Biochemist: The target is a DUF2835 domain-containing protein from Gammaproteobacteria: MKAYTFSIYITYQNYLNYYNGAASTVQVVTDEGLRLQLPAARLRPFLSQIGIKGRFRLTVNSENRFHSLEKLA

The starting design is an 82-residue minibinder: MLELMRKVNKAVEYYLFDNDYKQVKRILKELILFPKEAYKAYKEAKKKHKEYVKMLSDEEYKKYKEIMKYLEKKLKEAIKNQ

Backbone model:
Amino acid sequence: MKAYTFSIYITYQNYLNYYNGAASTVQVVTDEGLRLQLPAARLRPFLSQIGIKGRFRLTVNSENRFHSLEKLA
Amino acid sequence: MLELMRKVNKAVEYYLFDNDYKQVKRILKELILFPKEAYKAYKEAKKKHKEYVKMLSDEEYKKYKEIMKYLEKKLKEAIKNQ
Repeated sequence: MKAYTFSIYITYQNYLNYYNGAASTVQVVTDEGLRLQLPAARLRPFLSQIGIKGRFRLTVNSENRFHSLEKLA
Repeated sequence: MLELMRKVNKAVEYYLFDNDYKQVKRILKELILFPKEAYKAYKEAKKKHKEYVKMLSDEEYKKYKEIMKYLEKKLKEAIKNQ
């Protein structure tokens, strides 16, 4: 298992634009500087009236396949 | 083309993340109104899924293959029935 941490700061309207595109990705930059593409649908559970804002941990397996996404703060 | 690709992508996400079979079927009804164009859109959407599928889990990727096979089958049937 490998873990990455990053901040996400997307307004409600910008998230709707990603999500309405369907099968679209949101680019995040990890604390190490790695650029990752996450399916926008993956972020849906964290959406509030202000959008998506917080610190997140992504865990991938040894083949870099998705394992989990957690909101830290 | 872009509108039809969006419908394909919506059906895929309803299947993958929501298990919403009713929405998949509803979208399919819309796609088969233009079956040749929808099949072209399906192929283009599949090309653009390459980055999207990399961050799916193993189980989600299996479901992705299932819905893509289902959509292709239905669109080909619709073309034959034109």

How does it sit?

Structural biologist: All structures and changes in binding here are computed, not measured. The binder's first helix lies against the target loop at Ala22 and Ala23. From helix 3, Tyr52 rests on target Ala23, Thr25 and Pro39, while Met55 nestles among target Leu38, Pro39, Leu58 and Phe66. In helix 4, Asp58 and Glu60 form salt bridges with target Arg65 and Arg42, respectively.

Biochemist: What do the binder mutations Lys48Ala and Asp58Asn do in the first round?

Structural biologist: They score above the start, giving us the current lead. In helix 3, Lys48 has no stable partner, whereas Ala48 settles against target Ala22 and Ala23. Asn58 gives up the salt bridge and only grazes the target. A small residue at 48 may let the loop approach, though this round cannot apportion the credit.

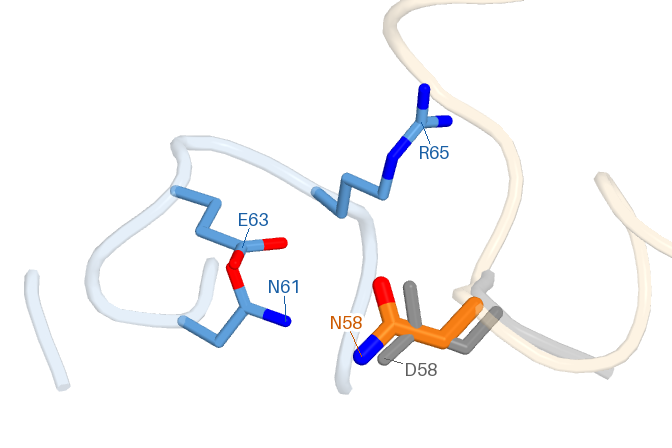
Asp58Asn near target Asn61, Glu63 and Arg65, with the old side chain gray, the new one orange and target residues blue. The close-ups each come from a single predicted structure, whose polar contacts are dashed; the discussion ignores those that don't recur across predictions.

Biochemist: How about Tyr15Ile in helix 1?

Structural biologist: It scores about level with the current lead and is not kept. Neither side chain makes lasting contact with the target.

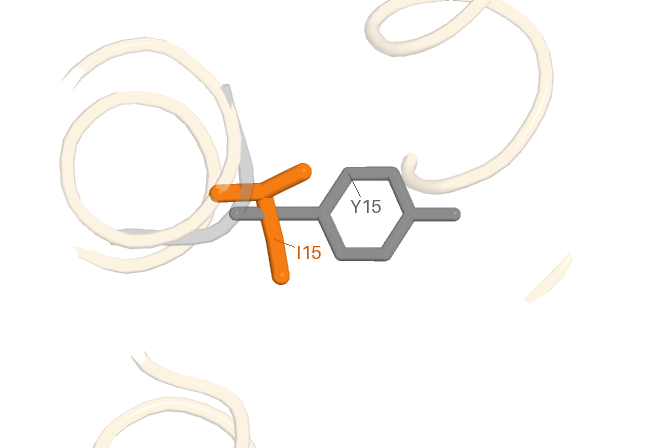
Tyr15Ile, with no target residue near enough to draw.

Biochemist: And Glu51Ile with Leu56Val?

Structural biologist: The pair badly underperforms in silico. Beforehand, Glu51 leans on target Gln37, and Leu56, in the loop after helix 3, makes a backbone hydrogen bond to target Arg65. Afterwards no reliable binding arrangement emerges. Branching close to the backbone might disturb this stretch, but either mutation could be responsible.

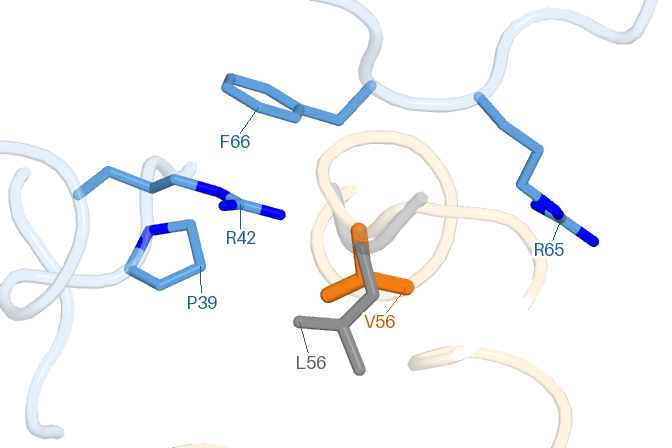
Leu56Val beside target Pro39, Arg42, Arg65 and Phe66.

Biochemist: What comes of Leu4Phe with Asn58Asp?

Structural biologist: They are predicted to weaken binding. Position 4 in helix 1 has no steady partner either way, while Asp58 regains its salt bridge with target Arg65. These contacts don't explain the drop.

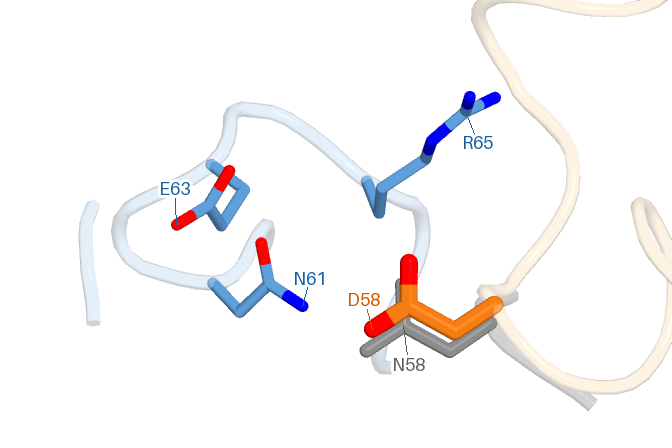
Asn58Asp with target Asn61, Glu63 and Arg65.

Biochemist: What about Tyr52Phe and Val53Ala in helix 3?

Structural biologist: That design scores below the current lead. Phe52 still meets target Thr25 and Pro39 but loses Ser24. Ala53 preserves the backbone hydrogen bond to target Arg65, while binder Met55 loses target Leu38. Trimming both side chains may loosen the helix's fit.

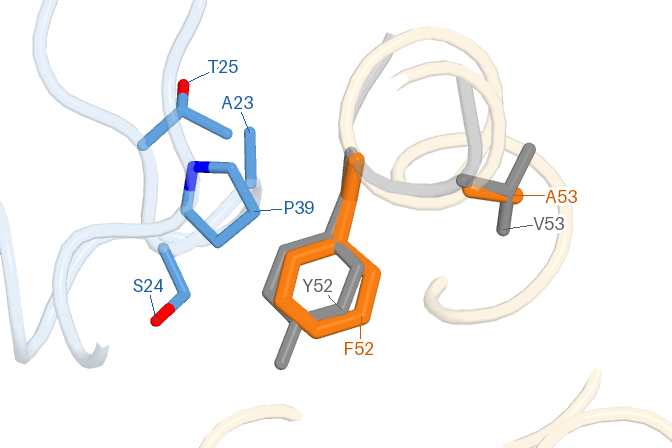
Tyr52Phe and Val53Ala near target Ala23, Ser24, Thr25 and Pro39.

Biochemist: How do Leu2Ser and Leu56Glu fare?

Structural biologist: They score far below the current lead. Leu2 in helix 1 touches target Ala22 and Leu56 bonds to target Arg65, but the mutant cannot be placed with confidence. Losing either leucine's hydrophobic bulk may be the cause.

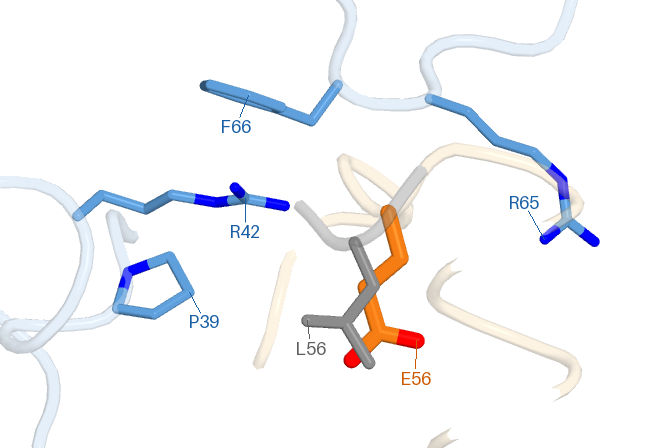
Leu56Glu beside target Pro39, Arg42, Arg65 and Phe66.

Biochemist: And Leu16Val with Tyr61Leu?

Structural biologist: This pair outperforms the current lead in silico, and both are carried forward. Position 16 in helix 1 makes no steady contact before or after, and in helix 4 Leu61 only brushes target Arg65, where tyrosine rests against it. Elsewhere, binder Lys10 gains a hydrogen bond to target Tyr19, though it nears the target's like-charged Arg44, which now pairs with binder Glu13. The benefit may be indirect.

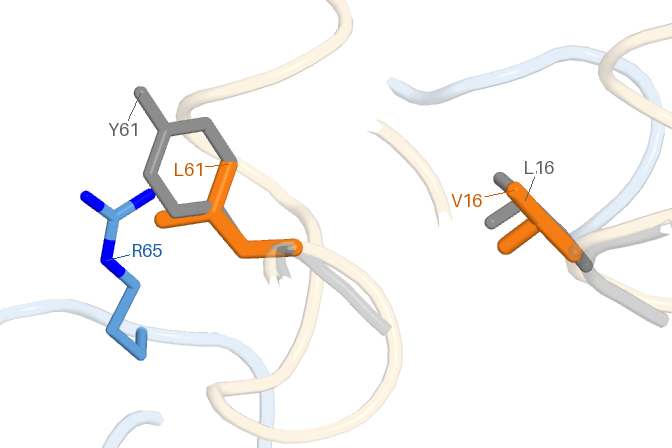
Tyr61Leu and Leu16Val with target Arg65.

Biochemist: What does Tyr52Phe do alone?

Structural biologist: It is predicted to weaken binding sharply. Either ring lies on target Thr25 and Pro39, but binder Glu13 loses target Ala41 and Arg44. The hydroxyl seems to matter, perhaps for how the binder sits, though its local contacts don't show why.

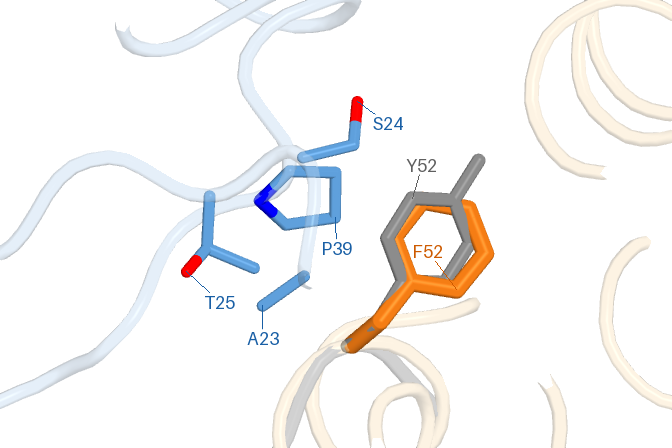
Tyr52Phe near target Ala23, Ser24, Thr25 and Pro39.

Biochemist: And Glu13Tyr with Lys54Ser?

Structural biologist: Together they underperform heavily in silico. Tyr13 reaches the backbone of target Ser24 and Ala40, but gives up glutamate's hydrogen bond to target Tyr19 and salt bridge with Arg44. Position 54 in helix 3 only skims the target either way. The ring at 13 may be too bulky, despite its added contacts.

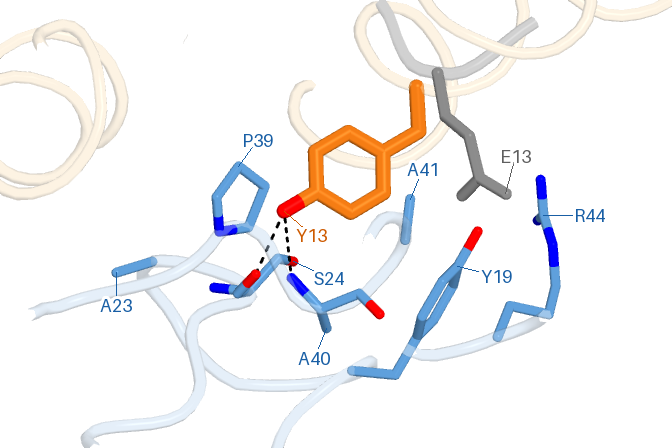
Glu13Tyr among target Tyr19, Ser24, Pro39, Ala40, Ala41 and Arg44.

Biochemist: What happens with Ala48Lys and Asn58Asp?

Structural biologist: The design scores far below the current lead. Lys48 loses alanine's fit against target Ala22 and Ala23. Asp58 pairs with target Arg65 again, but sits near the target's negative Glu63, which may offset that attraction.

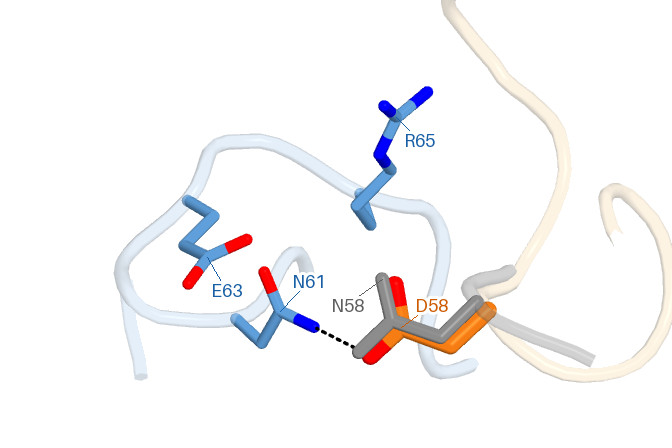
Asn58Asp near target Asn61, Glu63 and Arg65.

Biochemist: How about Arg6Ala in helix 1?

Structural biologist: Predicted binding is much weaker. Arg6 lies against target Asn20 and hydrogen-bonds to its backbone, while alanine hardly reaches it. The longer side chain probably helps hold this end of the helix to the target.

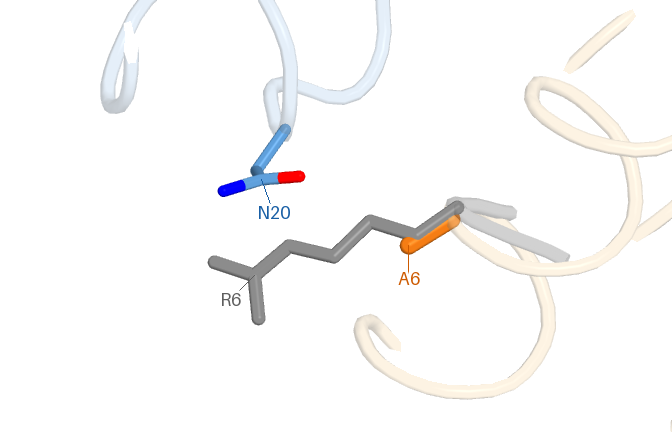
Arg6Ala beside target Asn20.

Biochemist: And Ala48Arg?

Structural biologist: It underperforms by a wide margin in silico. Where alanine sits snugly on target Ala22 and Ala23, arginine merely grazes Ala22. As with lysine, a long, charged side chain seems ill suited to this small nonpolar patch.

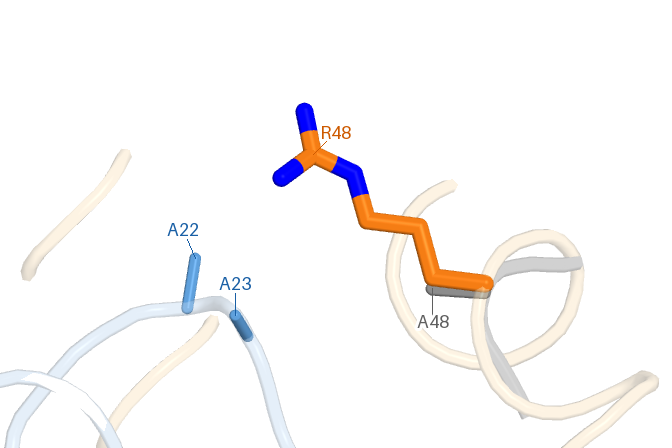
Ala48Arg with target Ala22 and Ala23.

Biochemist: What do Glu13Asp and Asn58Asp give?

Structural biologist: They roughly tie in silico, so the current lead stays. The shorter Asp13 keeps target Ala41 but loses Tyr19 and Arg44, while Asp58 again lies near target Glu63 and pairs with Arg65. Either the effects cancel or the salt bridge at 13 is dispensable.

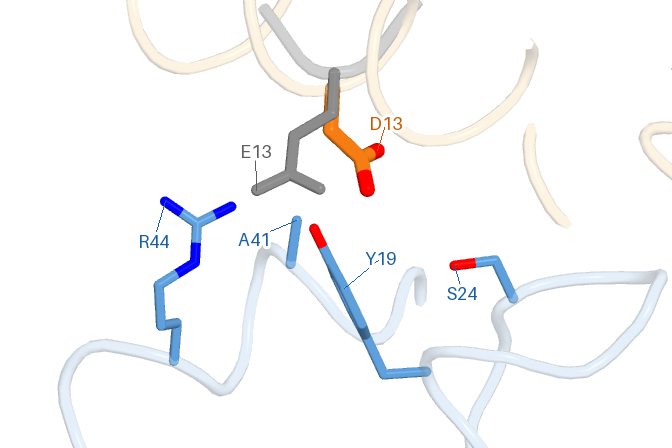
Glu13Asp near target Tyr19, Ser24, Ala41 and Arg44.

Biochemist: How does Lys10Met fare?

Structural biologist: It scores far below the current lead. Methionine removes the like-charge encounter with target Arg44, but also the hydrogen bond to Tyr19, and finds no stable partner. Binder Glu13 loses its salt bridge too, so lysine may help organize this polar patch.

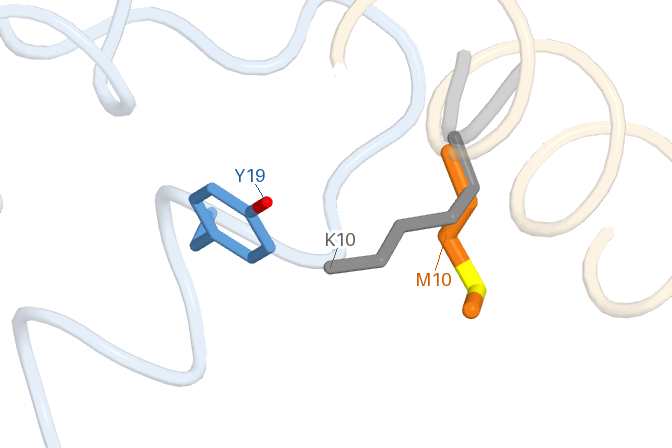
Lys10Met beside target Tyr19.

Biochemist: And Arg6Gln with Glu51Arg?

Structural biologist: Predicted binding is about unchanged, and neither is kept. Gln6 makes the same contacts with target Asn20 as arginine, backbone hydrogen bond included. Arg51 leans on target Gln37 just as glutamate does. Reach may matter more than the original charges.

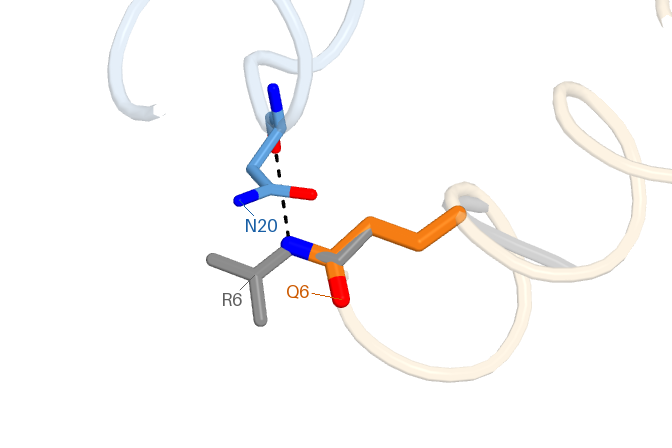
Arg6Gln beside target Asn20.

Biochemist: What about Glu13Asn?

Structural biologist: It is predicted to strengthen binding and becomes the current lead. Asn13 drops the salt bridge with target Arg44, but hydrogen-bonds to both Tyr19 and Ser24 and still rests on Ala41. Binder Asn9 gains target Gly21 and Ser24, and binder Phe17 gains target Pro39, while binder Lys10 loses its target contacts. A compact amide, able to donate and accept hydrogen bonds, appears to suit these two hydroxyl-bearing residues.

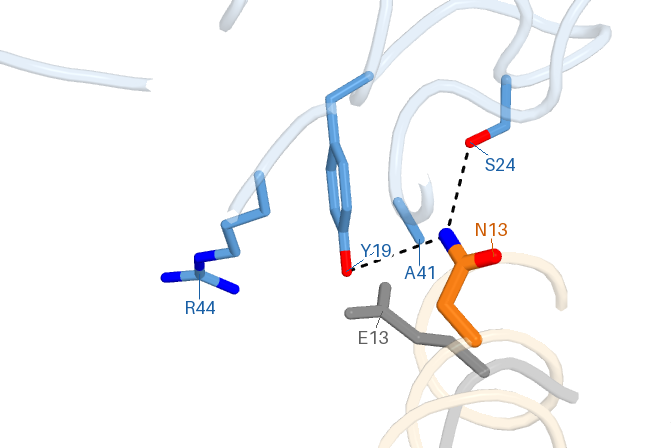
Glu13Asn with target Tyr19, Ser24, Ala41 and Arg44.

Biochemist: And Arg6Glu with Asn13Met?

Structural biologist: That pair scores far below the current lead. Glu6 meets target Gly21 and Ala22 instead of Asn20. Met13 still touches target Tyr19 and Ala41, but without asparagine's hydrogen bonds. Losing those bonds is a plausible cause, though the charge reversal at 6 could contribute.

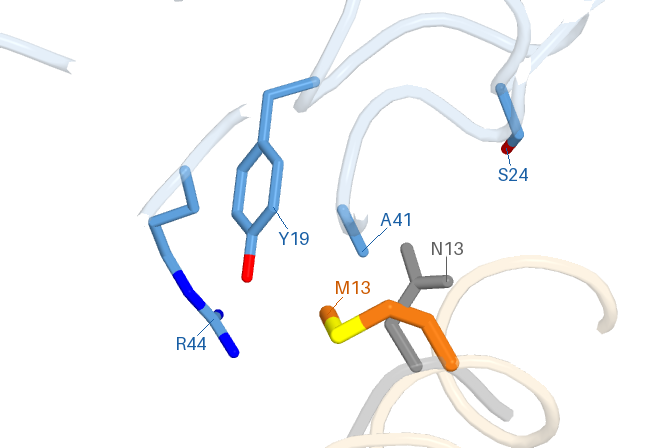
Asn13Met near target Tyr19, Ser24, Ala41 and Arg44.

Biochemist: Which design comes out best overall?

Structural biologist: The one carrying Glu13Asn, Leu16Val, Lys48Ala, Asp58Asn and Tyr61Leu. It scores far above the start, and its interface is predicted with confidence. Its sequence is: MLELMRKVNKAVNYYVFDNDYKQVKRILKELILFPKEAYKAYKEAKKAHKEYVKMLSNEELKKYKEIMKYLEKKLKEAIKNQ

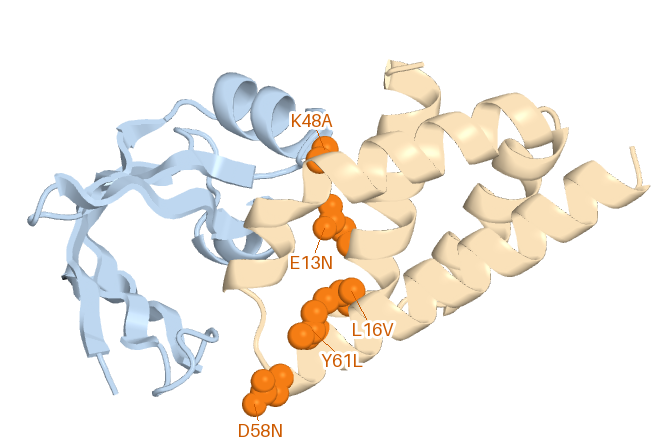
The final complex, with the target pale blue, the binder pale orange and side chains that differ from the start as orange spheres.

Biochemist: So what does this target want from a binder?

Structural biologist: Along helix 1, the predictions favor polar side chains facing target Tyr19 through Ser24: arginine or glutamine at 6, and asparagine at 9 and 13. Lysine is preferred to methionine at 10, at least alongside Glu13. Binder Phe17 covers target Pro39, Ala41 and Arg42.

In helix 3, they favor a small alanine at 48 and tyrosine at 52, with Met55 on the target's hydrophobic Leu38, Pro39 and Leu58. The backbones of binder Val53 and Leu56 bond to target Arg65 and Phe66, and binder Glu60 pairs with target Arg42. Positions 9, 17, 55 and 60 are never varied, so their roles rest on modelled contacts alone.

The predictions disfavor long, positive side chains at 48, alanine at 6 and losing the hydroxyl at 52. Paired mutations also caution against bulky residues at 13 and replacing Leu56. Salt bridges at 13 and 58 appear unnecessary, since the best design has neutral asparagine at both.